Q: The target is a bacterial secondary thiamine-phosphate synthase: MAHVEKLTIHTSGKKTYEITDKVQNIVARSGINTGVATVFIQHTSASLIIYENADPTARVDLENFFDKLVPENLPYFTHTYEGADDMPSHIRMVLTRTSETIPIVDGRLCLGTWQGIFVFEHRRCEHSRSIVVCVM

The starting antibody Fv, its heavy (HC) and light (LC) chains each numbered sequentially, is: VH: QVQLVQSGAEVKKPGSSVKVSCKASGYTFSLRLMHWVRQAPGQGLEWMGEIFAYYDEADYNQRFKGRVTITADESTSTAYMELSSLRSEDTAVYYCARDNTGKVRALDIWGQGTLVTVSS VL: DIVMTQTPLSLSVTPGQPASISCRSSQSLVYDNGKSRLHWYLQKPGQSPQLLIYEASNRFSGVPDRFSGSGSGTDFTLKISRVEAEDVGVYYCMQGRNKPFTFGQGTKLEIK

Backbone model:
Amino acid sequence: MAHVEKLTIHTSGKKTYEITDKVQNIVARSGINTGVATVFIQHTSASLIIYENADPTARVDLENFFDKLVPENLPYFTHTYEGADDMPSHIRMVLTRTSETIPIVDGRLCLGTWQGIFVFEHRRCEHSRSIVVCVM
Amino acid sequence: QVQLVQSGAEVKKPGSSVKVSCKASGYTFSLRLMHWVRQAPGQGLEWMGEIFAYYDEADYNQRFKGRVTITADESTSTAYMELSSLRSEDTAVYYCARDNTGKVRALDIWGQGTLVTVSS
Amino acid sequence: DIVMTQTPLSLSVTPGQPASISCRSSQSLVYDNGKSRLHWYLQKPGQSPQLLIYEASNRFSGVPDRFSGSGSGTDFTLKISRVEAEDVGVYYCMQGRNKPFTFGQGTKLEIK
Repeated sequence: MAHVEKLTIHTSGKKTYEITDKVQNIVARSGINTGVATVFIQHTSASLIIYENADPTARVDLENFFDKLVPENLPYFTHTYEGADDMPSHIRMVLTRTSETIPIVDGRLCLGTWQGIFVFEHRRCEHSRSIVVCVM
Repeated sequence: QVQLVQSGAEVKKPGSSVKVSCKASGYTFSLRLMHWVRQAPGQGLEWMGEIFAYYDEADYNQRFKGRVTITADESTSTAYMELSSLRSEDTAVYYCARDNTGKVRALDIWGQGTLVTVSS
Repeated sequence: DIVMTQTPLSLSVTPGQPASISCRSSQSLVYDNGKSRLHWYLQKPGQSPQLLIYEASNRFSGVPDRFSGSGSGTDFTLKISRVEAEDVGVYYCMQGRNKPFTFGQGTKLEIK
């Protein structure tokens, strides 16, 4: 039987937010030692990545890269009613992931030494982001 | 030339707090981790915590949780360590030290140290 | 917390002779990439600590080649091939694998 929990992640602007330990705690509560964790973000303006969690400058560079890749107010944007960062946030979400699937071995997420699970917030303001974790 | 210059020695009474500053120069302050390490007289080194100034993210040694606050001011390239509810056993030299890289966790440049004496 | 244990705690050496300092950790310091997060520092009298060796065996910039580090996992050694007067001070090992990061008790090196 699958074990399902919800997380609320509070964000304060465009940034990566590590949630690895929160997901691992859910895996521990599930009692599942061998299986799969699926992490799903229930939004269209924030996304999920598996990314390096050791040197924080890697996150800084990624965030700056995406600001250049998908700038605000491009002349062909017609979806503008919800602010200048809204259409870029949808594009950035499409270029990244809405779910991540991680194997579980010996009750632990099977992540490499440098891998973490991150919420990638694409909007400038504070948000509460809903994440569903399904362990099976 | 990379340099970390700390504030001067302080004498404090038990129960008070102290805030030590560490001014960095010669590198991009906000993009390197800064650590705080203390050394009681005649004793070894004890890690207190770290900060990544760009994100204003700090982590602490749990032994000091609730008493230590580590902050940074990017505009002045200065890190701060504040220790509250001082006790006589907090008498030590307090060092700031720069992380070599986030993956290695070696402390490659150290400040000159700040002696904090806690006495009644 | 990972406990770091140094031996000896004190060492008296004739100039020009070798010296060896051991550091043992209570847990393996190896990551899955094969490297050990073990670092060596020297604190000369009246000075701040200075980095000598990082990741068990890499000499930091400006450190003389008479200093060498070896070991992996839980057992590490710092060697000085020919001790000089400027090498006096206290040597510390440090683990950078798990927070809180921890140091050995120190090994005081003196010239006799």

A: Nothing here has been made or assayed; all structures and binding effects are predictions.

Q: HC Leu31 touches target Val60, and HC Phe52 covers target Pro56, Thr57 and Val60. Does HC L31E/F52T improve affinity?

A: No, predicted affinity drops sharply, and no reliable binding pose emerges. A charge and a small polar group probably suit this largely nonpolar helical patch poorly.

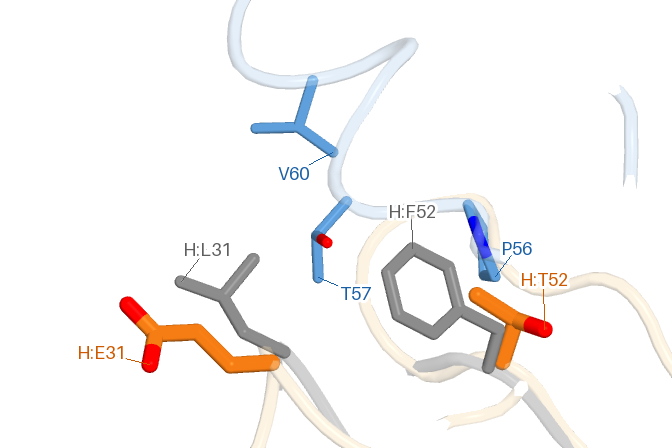
HC L31E/F52T overlaid on the incumbent's pose, with old side chains gray, new ones orange, and target Pro56, Thr57 and Val60 blue. These views use one predicted model apiece and draw its polar contacts as dashes; the discussion ignores those that don't recur across predictions.

Q: HC Glu57 forms salt bridges with target Lys15 and Arg59, while HC Gly102 grazes target Ala54 and Asp55. How does HC E57L/G102D affect the thermodynamic favorability of binding?

A: It falls steeply in the model, leaving the pose uncertain. Leucine cannot form those bridges, and aspartate may repel target Asp55.

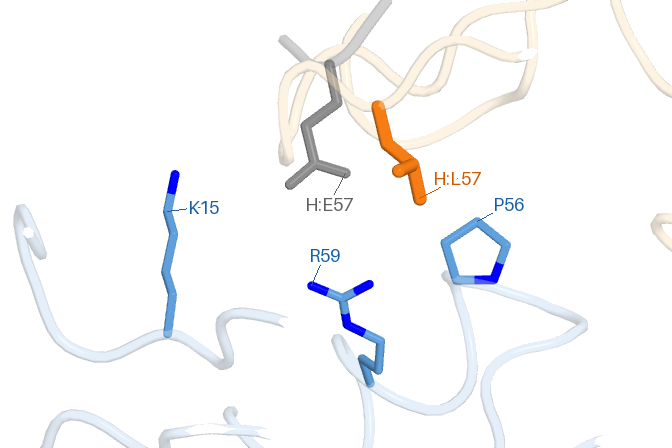
HC E57L with target Lys15, Pro56 and Arg59.

Q: LC Arg37 just brushes target Trp114. Is LC R37Q an upgrade?

A: Yes, a predicted upgrade, and it becomes the incumbent. The glutamine makes no consistent target contact, so contacts don't explain the gain.

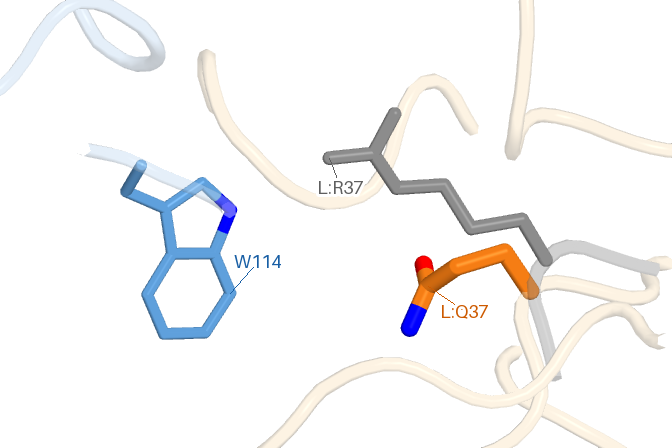
LC R37Q with target Trp114.

Q: LC Gly96 has no regular target contact, and LC Arg97 skims target Thr113. Should we expect improvement from LC G96N/R97I?

A: Yes, expect a large one; both mutations are kept. LC Asn96 grazes target Trp114, while LC Ile97 rests against Thr113 and Trp114 and hydrogen-bonds to the latter through its own backbone.

HC Tyr55 and Thr101 now reach target Pro56, and HC Gly102 gains a backbone hydrogen bond to target Asp55, though HC Lys103 leaves target Glu52 and Trp114. Nonpolar packing on the tryptophan plausibly helps, but neither mutation is isolated.

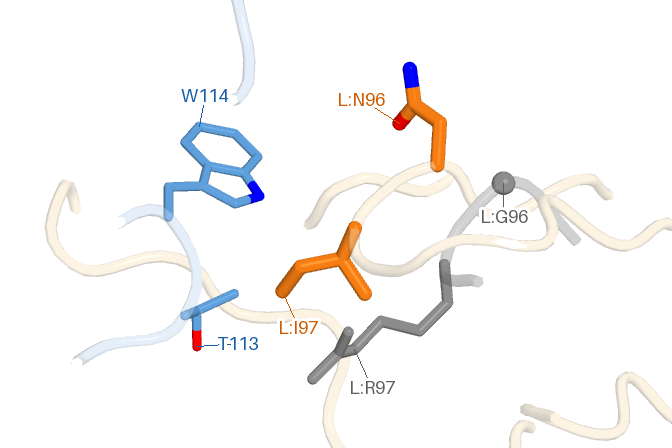
LC G96N/R97I with target Thr113 and Trp114.

Q: Suppose HC L107F is introduced, where the leucine makes no lasting target contact. What happens to binding?

A: Probably little, by prediction, so the incumbent stays. Phenylalanine doesn't engage the target either.

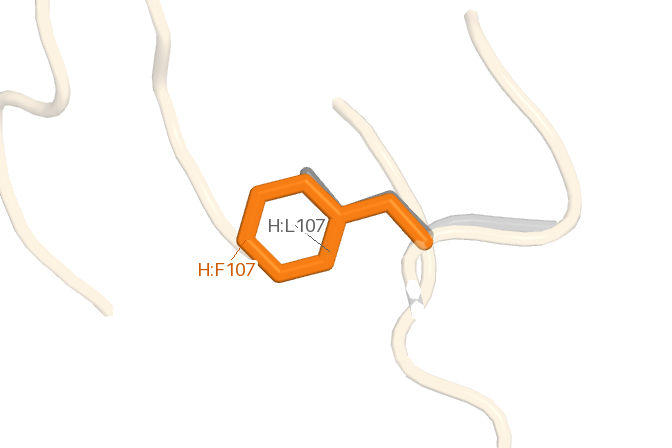
HC L107F, with no target residue close enough to draw.

Q: HC Tyr55 lies against target Lys15, Pro56, Arg59, Val60 and Glu63, hydrogen-bonding to Lys15, Glu63 and Val60's backbone. HC Thr101 touches target Pro56. Does HC Y55L/T101S improve affinity?

A: No, computed affinity drops. The leucine keeps only Val60 packing and a backbone bond to Lys15. The serine grazes target Asp55 and Thr57, and HC Gly102 gains a bond to Thr57. Losing tyrosine's ring and hydroxyl probably outweighs that.

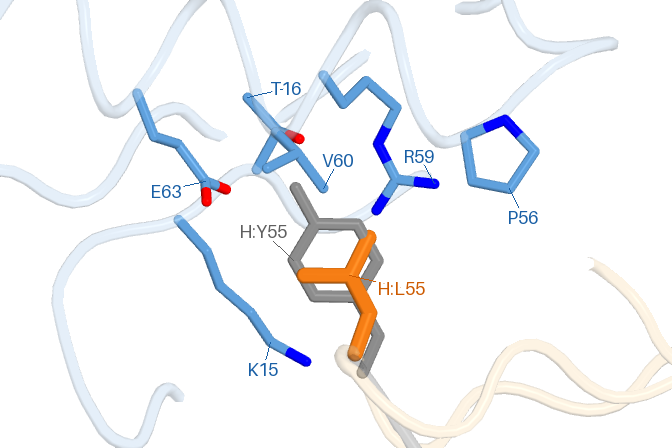
HC Y55L with target Lys15, Arg59, Val60 and Glu63.

Q: In the incumbent, LC Gln37 now leans on target Trp114, while HC Val104 has no stable target contact. How does HC V104I with LC Q37R affect binding favorability?

A: It goes down in the prediction. Neither new side chain holds a target contact. HC Tyr54 picks up target Lys15 and HC Arg105 pairs with target Asp55, but HC Glu57 loses its Lys15 bridge and LC Ile97 leaves target Thr113. Together with the earlier LC R37Q result, this suggests glutamine fits better beside the tryptophan.

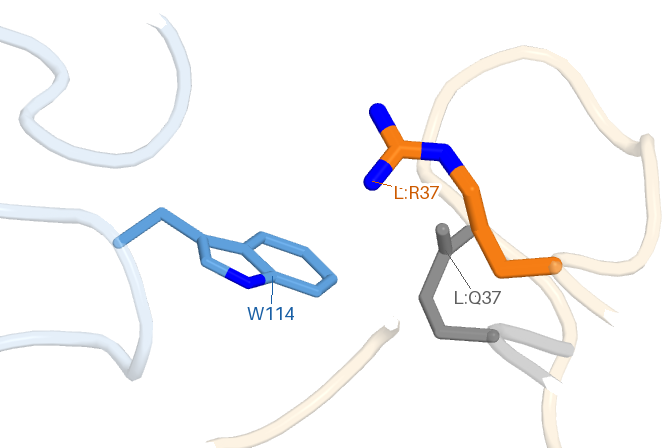
LC Q37R with target Trp114.

Q: HC Phe52 and Tyr55 together cover the target helix from Pro56 to Glu63. Is HC F52V/Y55G an upgrade?

A: No, it's a large predicted downgrade, with no dependable pose. Removing both rings probably strips away much of the packing surface.

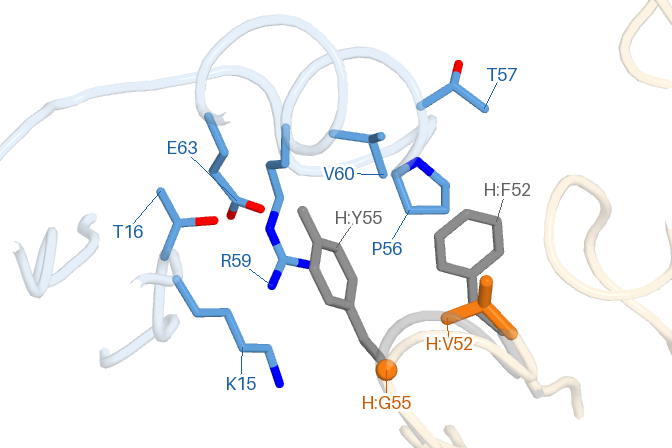
HC F52V/Y55G overlaid on the incumbent's pose, with target Lys15, Pro56, Val60 and Glu63.

Q: HC Ala58 has no consistent target contact. Should we expect improvement from HC A58E?

A: No, expect no meaningful change, so alanine stays. The glutamate finds no target partner either.

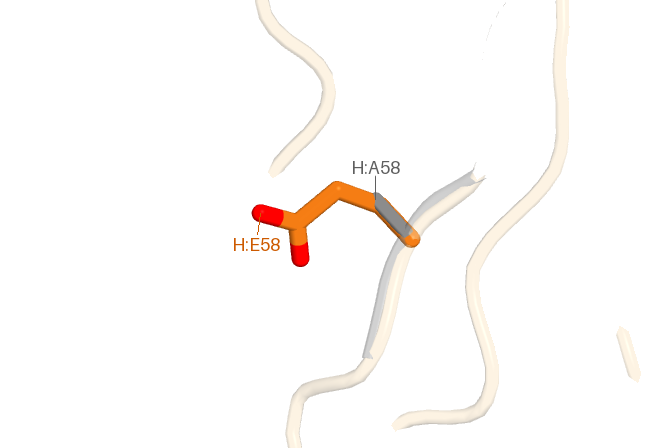
HC A58E, with no target residue within drawing range.

Q: Neither HC Arg32 nor LC Asn33 steadily touches the target. Suppose we introduce HC R32K with LC N33K: what happens?

A: Binding is predicted to improve, and both join the incumbent. Neither lysine engages the target, but LC Tyr31 now reaches target Gly112. The effect may be indirect, and neither mutation can be credited alone.

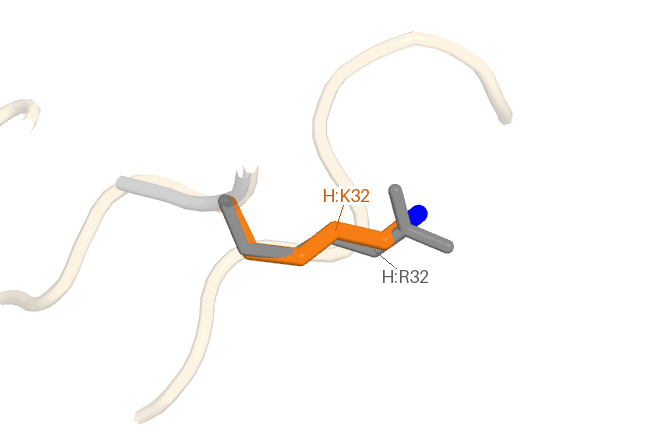
HC R32K, with no target residue near enough to show.

Q: HC Leu107 still lacks a target partner. Does HC L107F improve this incumbent's affinity?

A: No, predicted affinity is steady, and leucine stays. Again the ring makes no lasting target contact.

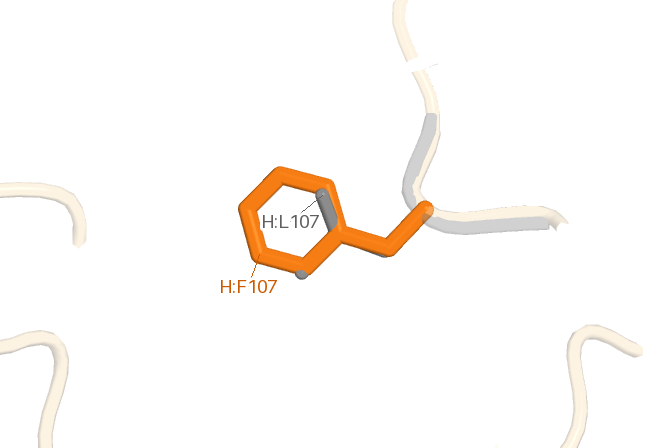
HC L107F, with no target residue near enough to show.

Q: HC Arg105 touches target Asp55 and hydrogen-bonds to Ala54's backbone. LC Tyr31 spans target Gly112, Thr113 and Trp114. How does HC R105K with LC Y31R affect favorability?

A: It goes far down in the model. The lysine meets target Ala54 and Trp114 without that hydrogen bond, and LC Arg31 keeps only Thr113 and Trp114. The lost bond, the lost ring, or both could be responsible.

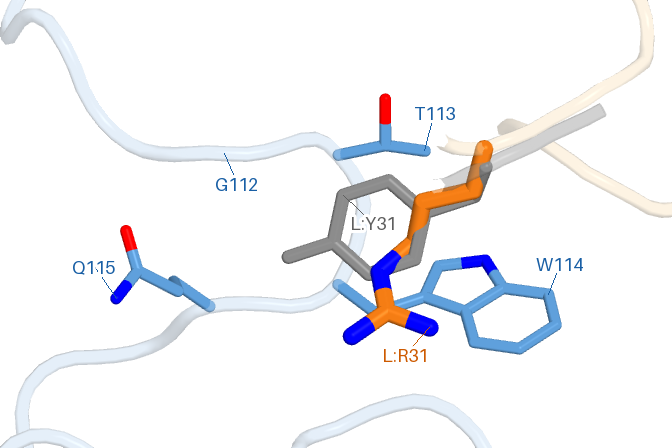
LC Y31R with target Gly112, Thr113, Trp114 and Gln115.

Q: HC Tyr55 contacts target Lys15, Arg59, Val60 and Glu63, and HC Gly102's backbone bonds to target Asp55. Is HC Y55G/G102Q an upgrade?

A: No, it's a severe predicted downgrade, and the binder cannot be placed reliably. Glycine offers nothing in place of the ring, and glutamine may crowd its loop.

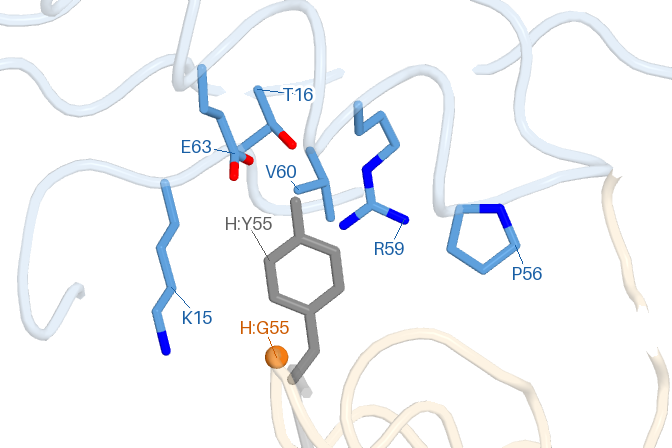
HC Y55G with target Lys15, Arg59, Val60 and Glu63.

Q: HC Phe52 sits on target Pro56, Thr57 and Val60. Should we expect improvement from HC F52M?

A: No, expect a decline. Methionine retains only Pro56, and target Lys15 trades its bridge with HC Glu57 for contact with HC Tyr54. This trial isolates the position, suggesting that a broad ring covers the patch better than a flexible chain.

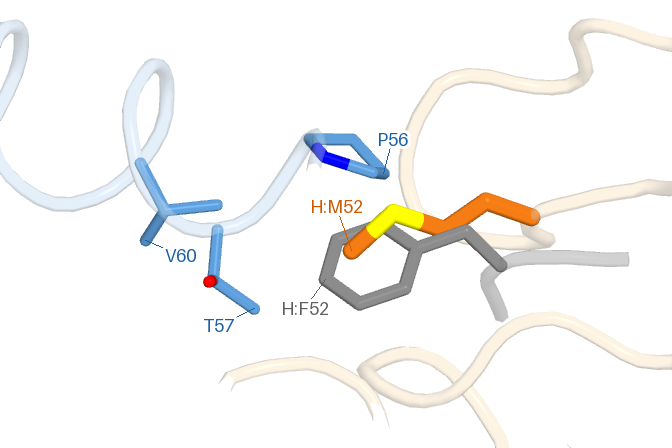
HC F52M with target Pro56, Thr57 and Val60.

Q: LC Ile97 has packing and a backbone bond with target Trp114, while LC Asn98 grazes target Thr113. Suppose we introduce LC I97L/N98Q: what happens?

A: Little change is predicted, and the incumbent stands. Leucine keeps both interactions and adds Thr113, which glutamine only brushes. Such similar side chains apparently do the same job.

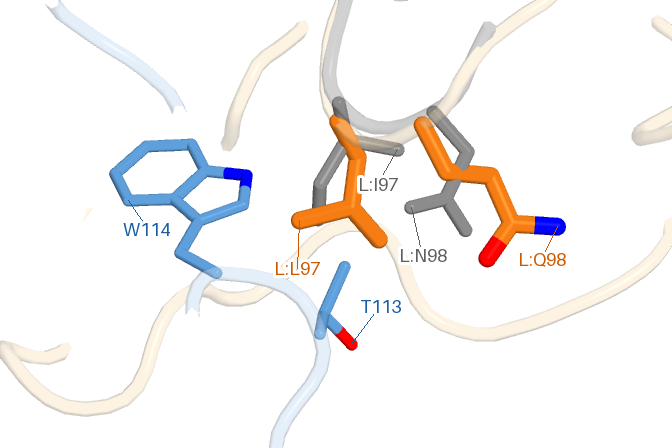
LC I97L/N98Q with target Thr113 and Trp114.

Q: HC Leu33 rests on target Pro56, and HC Tyr55 spans target Lys15 and the helix. Does HC L33N/Y55P improve affinity?

A: No, modelled affinity drops sharply, with no trustworthy pose. Both mutations probably sacrifice packing, and proline may also distort its loop.

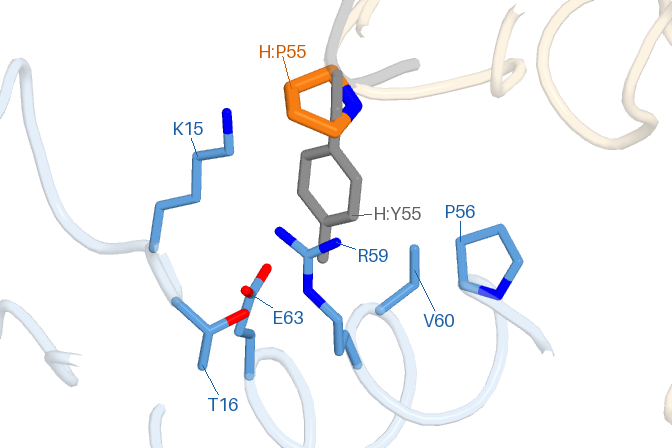
HC Y55P overlaid on the incumbent's pose, with target Lys15, Arg59, Val60 and Glu63.

Q: With HC Leu33 on target Pro56 and LC Ile97 on target Trp114, how does HC L33I with LC I97P affect favorability?

A: Computed favorability falls steeply. HC Ile33 keeps Pro56, but the new proline scarcely reaches Trp114, and LC Tyr31 loses target Gly112. Proline lacks an amide hydrogen, so the missing backbone bond is a plausible cause, though this trial doesn't isolate it.

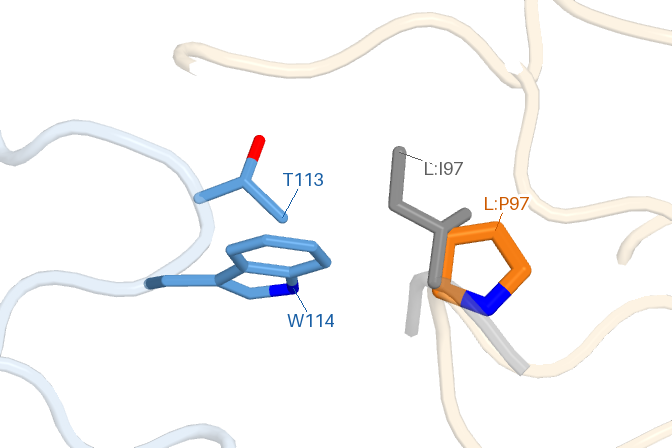
LC I97P with target Thr113 and Trp114.

Q: Which design ranks highest overall?

A: The one carrying HC R32K and LC N33K/R37Q/G96N/R97I, predicted to bind far better than the start, with a confidently modelled interface: VH: QVQLVQSGAEVKKPGSSVKVSCKASGYTFSLKLMHWVRQAPGQGLEWMGEIFAYYDEADYNQRFKGRVTITADESTSTAYMELSSLRSEDTAVYYCARDNTGKVRALDIWGQGTLVTVSS VL: DIVMTQTPLSLSVTPGQPASISCRSSQSLVYDKGKSQLHWYLQKPGQSPQLLIYEASNRFSGVPDRFSGSGSGTDFTLKISRVEAEDVGVYYCMQNINKPFTFGQGTKLEIK

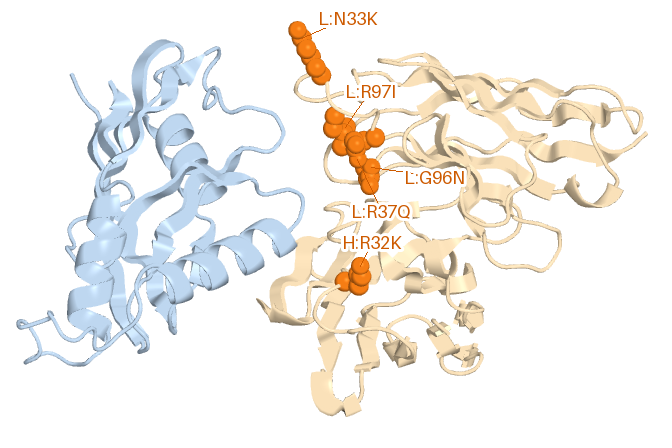
The final complex, with the target pale blue, the binder pale orange, and side chains differing from the start as orange spheres.

Q: What does this target want from a binder?

A: On the target's Pro56 to Glu63 helix, the predictions favor aromatic HC Phe52 and Tyr55, the latter also hydrogen-bonding, flanked by nonpolar HC Leu33. Acidic HC Glu57 complements target Lys15 and Arg59, while HC Gly102 and Arg105 hydrogen-bond to target Asp55 and Ala54, respectively.

Around target Trp114, they favor aromatic LC Tyr31, neutral LC Gln37, and isoleucine or leucine at LC position 97, alongside LC Asn96.

They disfavor replacing those rings, removing the salt bridges to target Lys15 and Arg59, enlarging HC Gly102, and placing arginine at LC 37 or proline at LC 97. Of these preferences, only HC Phe52 and LC Gln37 rest on single mutations; the others are inferred from pairs.